# Side-chain replacements in a minibinder for a Bacteroides terminase small subunit

The starting design was an 82-residue, four-helix minibinder against a terminase small subunit from Bacteroides, or possibly one domain of it. All structures and binding effects described here were computed, and none was measured.

Target sequence: MAKLSVKQENFCNYYLECGNASEAYRRAYSCSNMKDESINRKAVELLNNGNIATRVRELQEEQKKQI

Starting binder: SKKQIKMILSFLKESRKVAEDKDLRKLLKALEKVVKKNRGKSGHEVIRLLREEAERKAGDNPTIMIVMNATFDAFENMVDSQ

The predicted pose of the binder on its target:
Amino acid sequence: MAKLSVKQENFCNYYLECGNASEAYRRAYSCSNMKDESINRKAVELLNNGNIATRVRELQEEQKKQI
Amino acid sequence: SKKQIKMILSFLKESRKVAEDKDLRKLLKALEKVVKKNRGKSGHEVIRLLREEAERKAGDNPTIMIVMNATFDAFENMVDSQ
């Protein structure tokens, strides 16, 4: 499993929390001077990274098994 | 609107260029065709058709569906901001 950066890991956790990739990106990264369109693109580009989507899936499975 | 549809199509093309997974690239190409066939419809209607196509082609692949659901949410945001 490729290791994720701290911001990438935070993005995955925020995405699991809120269900919105753009919002997760805003929370995990500094978005000064970024238009909403740019944030939307960056958020989806992260998920197109196979390691990010896999990590989200792993966290979803872990959440289902926890109390 | 035609502007919303053009933005969606451009987004799909860029996503296909960066996608590492073969099945994801194939799905994105199929979604581009759906957009092209439905240029006269509203942005929301096109997004609905894209969700249906993604479910048909990749609905049993949860990793791909995570990427696609995030993509469609981004499209909703773009359309709603217009």

The binder rested on the target through helices 1 and 4. From helix 1, Met7 met target Glu37, Phe11 lay against target Asn40, Arg41 and Val44, and Val18 reached target Asn48. From helix 4, Pro62, Thr63 and Ile66 covered target Ala53, Val56 and Arg57, while Val67 touched target Leu47 and Ala74 touched target Asn40.

Each design was made from the best design so far and compared with it. Replacements were carried forward only where stated.

## Isoleucine in place of Ala74

Ala74, on helix 4, offered only a methyl group to target Asn40. Isoleucine was predicted to be beneficial and was kept. It touched the same residue, and binder Ala70 gained a contact with target Tyr15. The larger nonpolar side chain probably filled the space more completely.

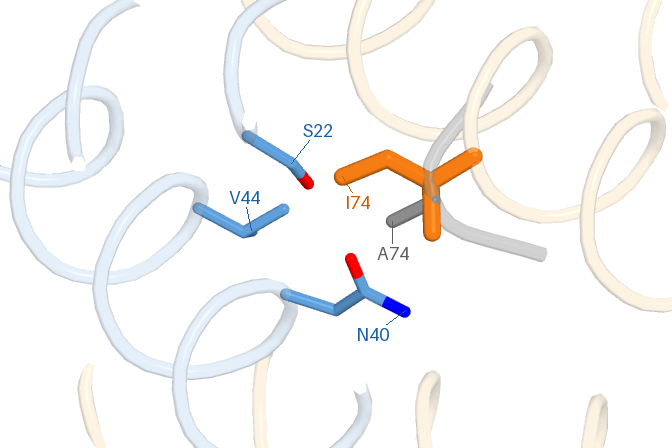
Isoleucine in place of Ala74 near target Ser22, Asn40 and Val44, with the old side chain gray, the new one orange and target residues blue. In every panel, a dashed line is a polar contact in that particular model; only those that persist from model to model count as bonds in the text.

## Aspartate in place of Ser10

Ser10, on helix 1, only grazed target Arg41. The predicted effect of aspartate was neutral. Despite its opposite charge, it formed no lasting contact with the arginine, perhaps because it sat too far toward the rim.

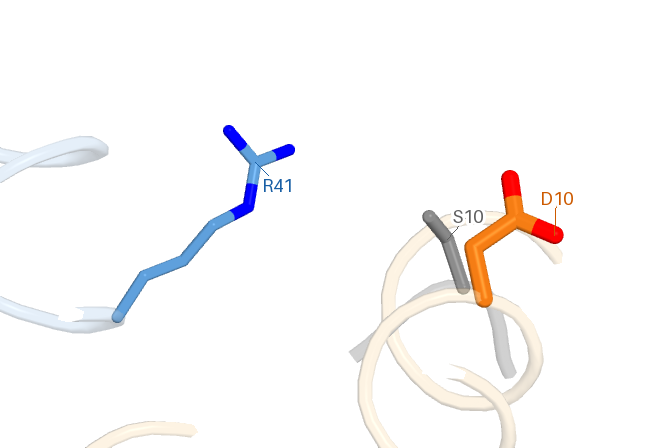
Aspartate in place of Ser10, with target Arg41.

## Glutamine in place of Ser15, proline in place of Val67

Ser15, on helix 1, brushed target Val44 and Asn48, and Val67, on helix 4, lay against target Leu47. This design ranked better, and both replacements stayed.

Gln15 settled against Val44, while Pro67 touched both Leu47 and Asn48. Binder Val18, Thr63 and Ala70 lost their contacts with target Asn48, Ala53 and Tyr15, respectively. Glutamine's reach or proline's compact ring may have improved the fit, but their effects could not be separated here.

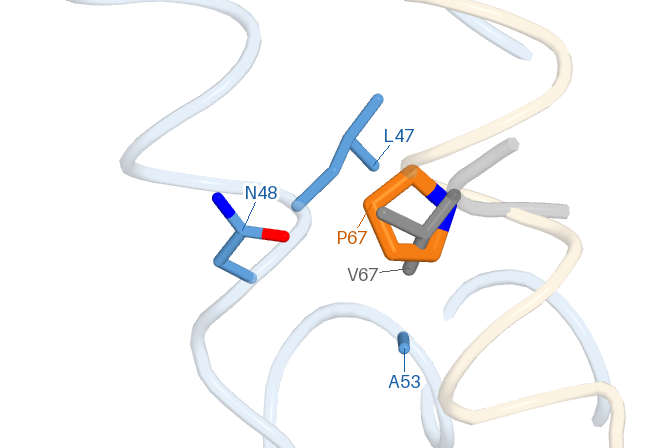
Proline in place of Val67, with target Leu47, Asn48 and Ala53.

## Tyrosine in place of Leu28, glutamate in place of Asn77

Leu28, on helix 2, had no consistent target contact, and Asn77, on helix 4, skimmed target Asn20. The pair was predicted to bind better and was carried forward.

Tyr28 leaned on target Asn48 and hydrogen-bonded to it, while Glu77 still only skimmed Asn20. Binder Gln15 also gained a hydrogen bond to the backbone of target Arg41. The new bonds offered a plausible explanation, though neither replacement was tested alone.

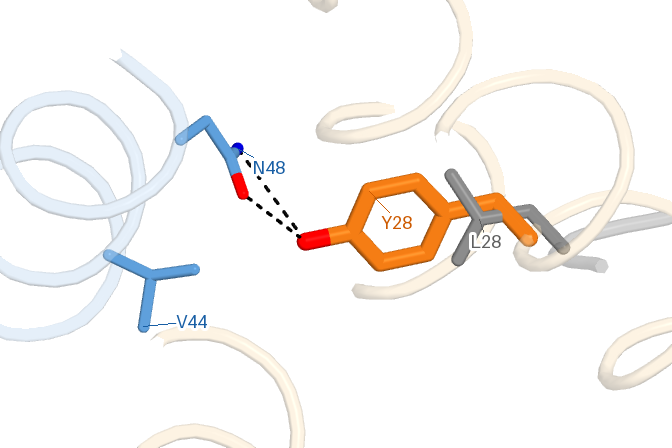
Tyrosine in place of Leu28, with target Val44 and Asn48.

## Leucine in place of Thr71, threonine in place of Ile74

On helix 4, Thr71 lightly touched target Val44, and Ile74 rested on target Asn40. The predicted effect was strongly negative. Leu71 pressed against Val44 and Thr74 still met Asn40, so the contacts did not explain the drop. Crowding at 71 or lost nonpolar bulk at 74 were both possible.

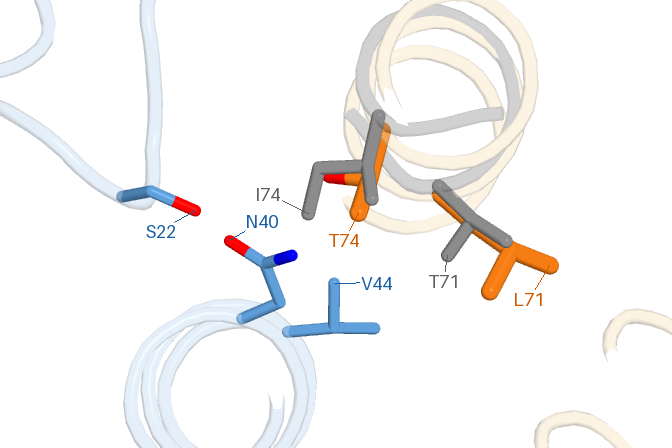
Leucine in place of Thr71 and threonine in place of Ile74, with target Ser22, Asn40 and Val44.

## Alanine in place of Val18, serine in place of Thr63

Val18, on helix 1, now lay against target Glu45, while Thr63, on helix 4, grazed target Gly50, Ala53 and Thr54. The design ranked about the same. Ala18 still reached Glu45, and Ser63 still brushed Ala53 and Thr54, suggesting that the trimmed atoms had contributed little.

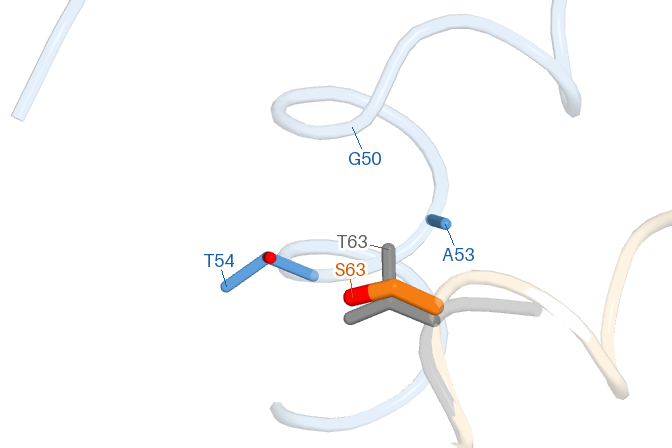
Serine in place of Thr63, with target Gly50, Ala53 and Thr54.

## Serine in place of Gln15, leucine in place of Tyr28

Gln15 lay on target Val44 and hydrogen-bonded to the Arg41 backbone and to Asn48, which Tyr28 also bonded to and covered. Restoring the starting residues was predicted to be highly deleterious.

Ser15 retained only the Asn48 bond, and Leu28 lost touch with the target. Binder Ala70 picked up target Tyr15 and Leu47, but binder Val18 lost Glu45 and Pro67 lost Asn48. The shorter side chains apparently could not sustain the polar network.

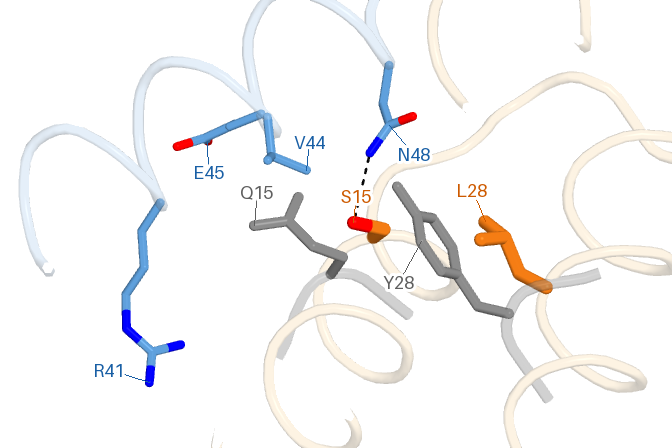
Serine in place of Gln15 and leucine in place of Tyr28, with target Arg41, Val44, Glu45 and Asn48.

## Tyrosine in place of Phe11

The ring of Phe11, on helix 1, covered target Asn40, Arg41 and Val44. With tyrosine, the design ranked far worse. No reliable binding arrangement emerged, so its contacts could not be read. The added hydroxyl may have lacked room or a hydrogen-bonding partner.

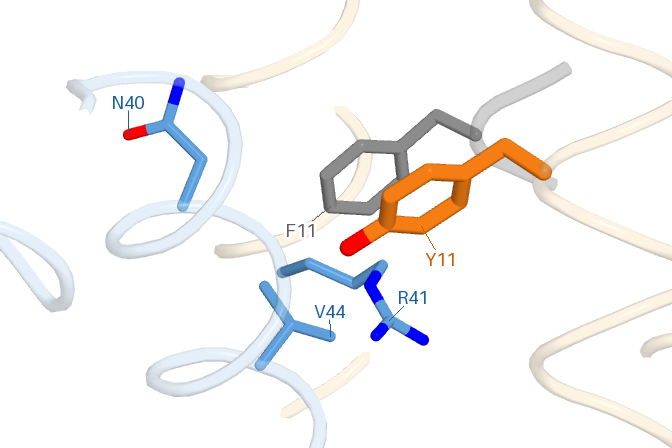
Tyrosine in place of Phe11, with target Asn40, Arg41 and Val44.

## Asparagine in place of Gln15

Gln15 spanned target Arg41, Val44 and Asn48. Asparagine, the same amide on a chain one carbon shorter, was predicted to bind much worse. It made neither hydrogen bond and only brushed Val44. Binder Val18 lost target Glu45, and binder Leu24 and Tyr28 no longer rested on Asn48. The amide seemed to need glutamine's full length.

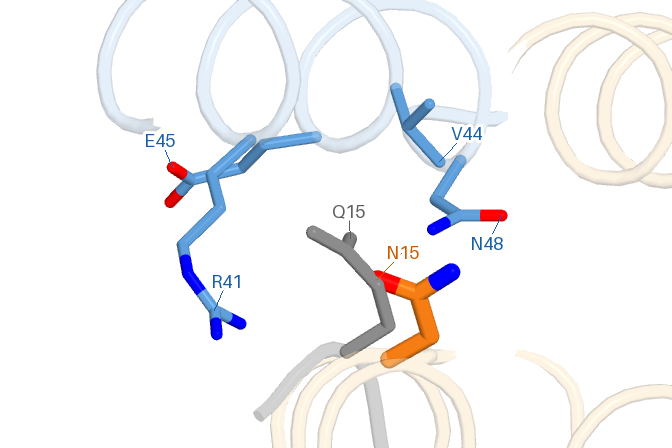
Asparagine in place of Gln15, with target Arg41, Val44, Glu45 and Asn48.

## Tryptophan in place of Thr63

Thr63 made light contact with target Gly50, Ala53 and Thr54. Tryptophan had a large negative predicted effect. It lay against Gly50, but binder Val18 and Tyr28 lost their packing against target Glu45 and Asn48. Since serine had been tolerated in a paired design, the bulky ring probably wedged the surfaces apart.

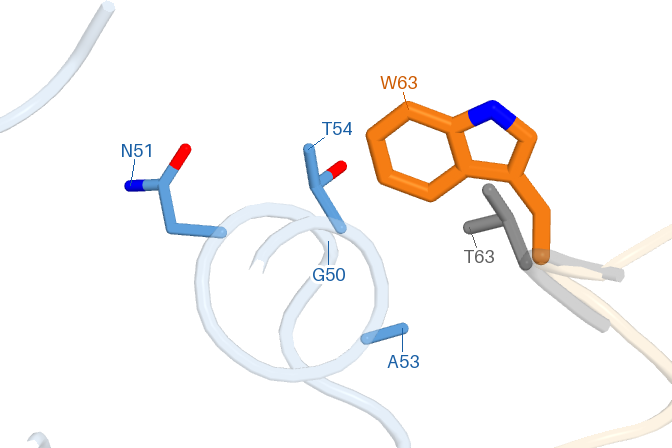
Tryptophan in place of Thr63, with target Gly50, Asn51, Ala53 and Thr54.

## Aspartate in place of Glu14, alanine in place of Arg48

Glu14, on helix 1, lay alongside target Arg41, while the binder's Arg48, on helix 3, had no regular target contact. Together the replacements were predicted to be beneficial, and both were kept.

Asp14 formed a salt bridge with Arg41, and Ala48 remained out of contact. The shorter acid may have positioned its charge better, although an indirect contribution from Ala48 could not be excluded.

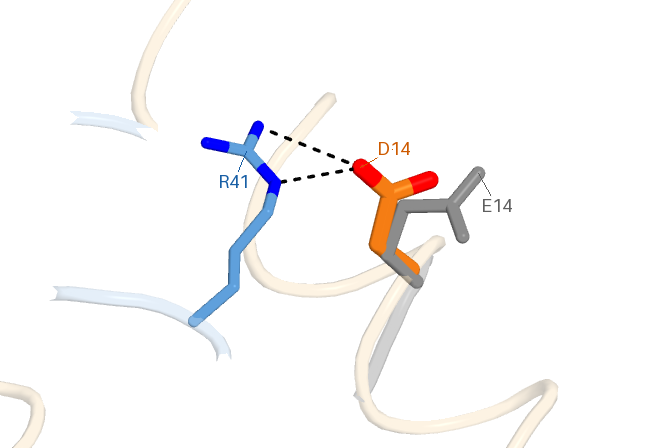
Aspartate in place of Glu14, with target Arg41.

## Valine in place of Pro67, alanine in place of Ile74

Pro67 sat against target Leu47 and Asn48, and Ile74 against target Asn40. Returning both to their starting identities ranked far worse.

Val67 held only Leu47, and Ala74 left Asn40 and merely grazed target Val44. Binder Gln15 gained a hydrogen bond to the backbone of target Glu45, and Thr63 regained target Ala53. Looser packing along helix 4 probably outweighed those gains. This fitted the earlier benefit of Ile74 but left proline's own share unresolved.

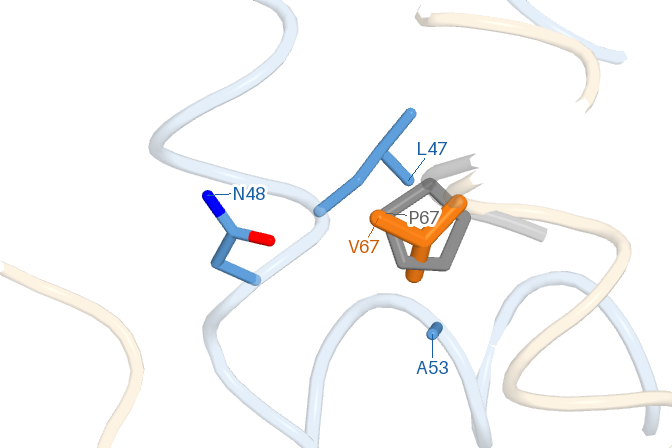
Valine in place of Pro67, with target Leu47, Asn48 and Ala53.

## Valine in place of Leu27

Leu27, on helix 2, made no persistent contact with the target. The predicted effect of valine was positive, and this became the best design so far.

Val27 did not reach the target either. Elsewhere, the backbone of binder Asp60, in a loop, gained a hydrogen bond to target Arg57, while binder Ile66 lost contact with that arginine. A shift within the helical bundle was possible, but no direct contact explained the gain.

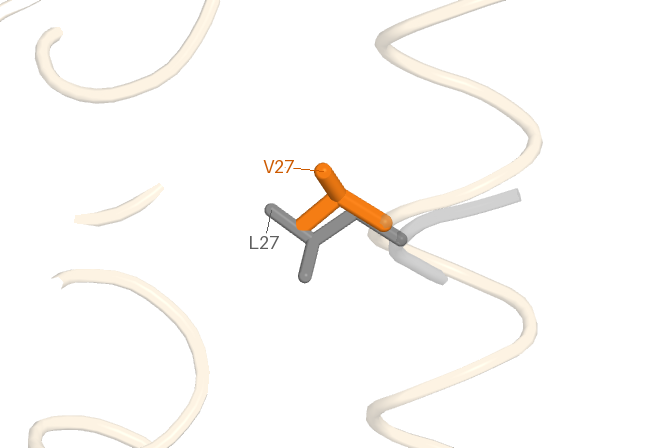
Valine in place of Leu27, with no target residue near enough to be drawn.

## Aspartate in place of Pro67

Pro67 presented a nonpolar ring to target Leu47 and Asn48. Aspartate was predicted to be strongly deleterious. The binder docked differently, with Asp67 hydrogen-bonding to target Ser38 and forming salt bridges with target Arg41 and Lys42. Burying a charge against Leu47 was probably too costly for the original arrangement to survive.

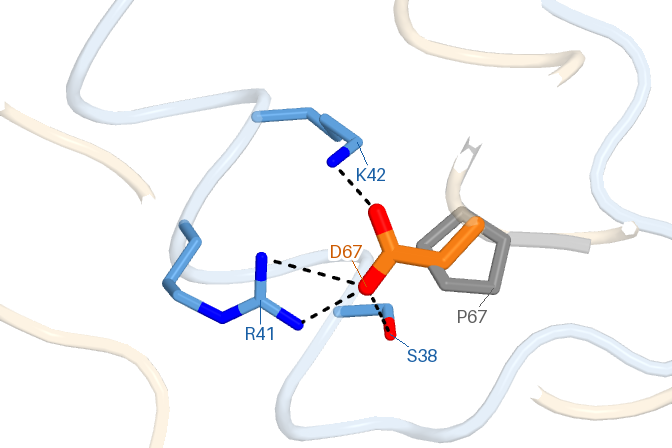
Aspartate in place of Pro67, with target Ser38, Arg41 and Lys42, and the previous binder superposed on the new model.

## Phenylalanine in place of Tyr28

Tyr28 met target Asn48 through both packing and a hydrogen bond. Phenylalanine, which lacks only the hydroxyl, ranked worse. Its ring just brushed Asn48, and the bond from binder Asp60 to target Arg57 disappeared. The hydroxyl therefore seemed to anchor the ring against the asparagine.

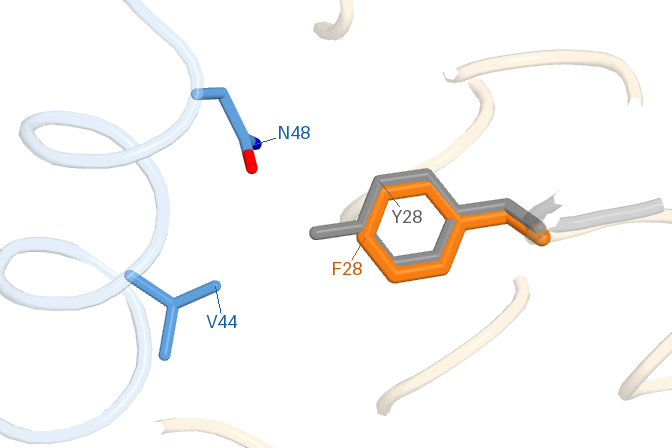
Phenylalanine in place of Tyr28, with target Val44 and Asn48.

## Threonine in place of Phe11

Phe11 lay across target Asn40, Arg41 and Val44. The threonine design was predicted to bind far worse.

Thr11 had no stable target contact. Binder Asp14 lost its salt bridge and Gln15 its backbone bond, both to Arg41, and binder Val18 left target Glu45, although Ile66 regained target Arg57. Taken with the tyrosine result, this suggested that a snugly fitting nonpolar ring seated much of helix 1.

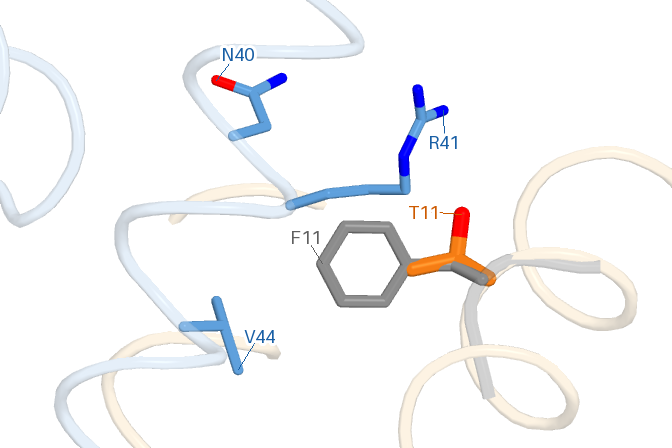
Threonine in place of Phe11, with target Asn40, Arg41 and Val44.

## Serine in place of Gln15

Gln15 still linked the backbone of target Arg41 to Asn48 across Val44. Serine alone had a strongly negative predicted effect. It only skimmed Val44 and Asn48, and binder Asp60 lost its bond to target Arg57. Like asparagine, serine appeared too short to bridge the site.

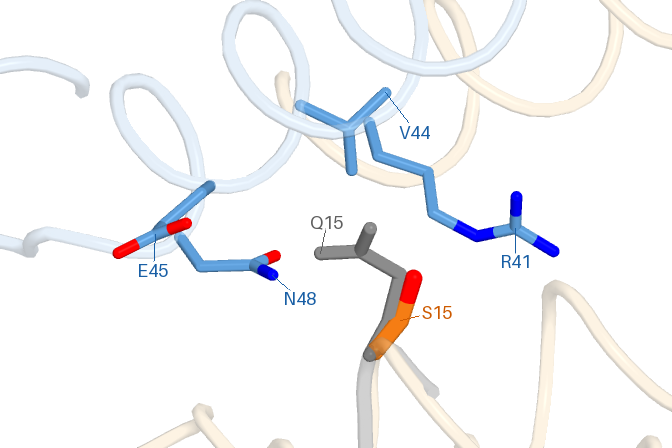
Serine in place of Gln15, with target Arg41, Val44, Glu45 and Asn48.

## Leucine in place of Tyr28, serine in place of Gln15

Tyr28 and Gln15 both bonded to target Asn48, with Gln15 also holding Arg41 and Val44. In the binder now carrying Asp14, Val27 and Ala48, this pair of replacements ranked far worse.

Ser15 made only glancing contacts, and Leu28 made no steady ones. At target Arg57, packing by binder Ile66 returned and the Asp60 bond was lost. Lost hydrogen bonds were the likely cause, but serine alone had already caused a large drop, leaving leucine's share unclear.

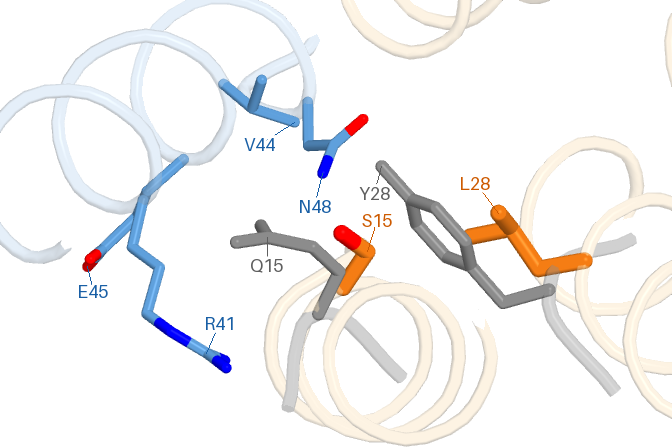
Serine in place of Gln15 and leucine in place of Tyr28, with target Arg41, Val44, Glu45 and Asn48.

## What this target wants from a binder

The best design overall was the one that introduced Val27. It ranked far better than the start and had a confidently predicted interface. Its replacements were Asp14, Gln15, Val27, Tyr28, Ala48, Pro67, Ile74 and Glu77.

Final binder: SKKQIKMILSFLKDQRKVAEDKDLRKVYKALEKVVKKNRGKSGHEVIALLREEAERKAGDNPTIMIPMNATFDIFEEMVDSQ

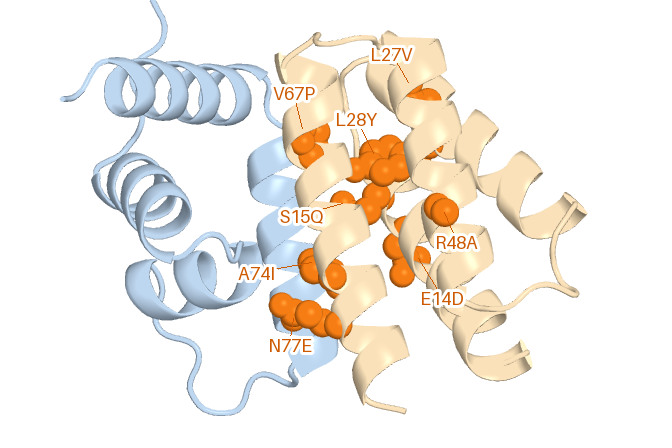
The final complex, with the target pale blue, the binder pale orange and side chains that differ from the start as orange spheres.

The predictions favored a close fit along the target helix running from Asn40 to Asn48. The best-supported binder residues were phenylalanine at 11 over Asn40, Arg41 and Val44, glutamine at 15 to bridge the Arg41 backbone and Asn48, tyrosine at 28 to bond with Asn48, and isoleucine at 74 against Asn40.

Aspartate at 14, paired with target Arg41, and proline at 67, against target Leu47 and Asn48, also belonged to the favored design, though each arrived with another replacement. So did Glu77, which ended up hydrogen-bonded to target Asn20. Binder Asp60, Pro62 and Ile66 covered the patch around target Ala53, Val56 and Arg57, and valine was favored at 27 without touching the target.

The predictions argued against a hydroxyl-bearing ring or a small residue at 11, a shorter side chain at 15, removal of the hydroxyl at 28, a bulky ring at 63, a negative charge at 67, and leucine at 71 combined with threonine at 74.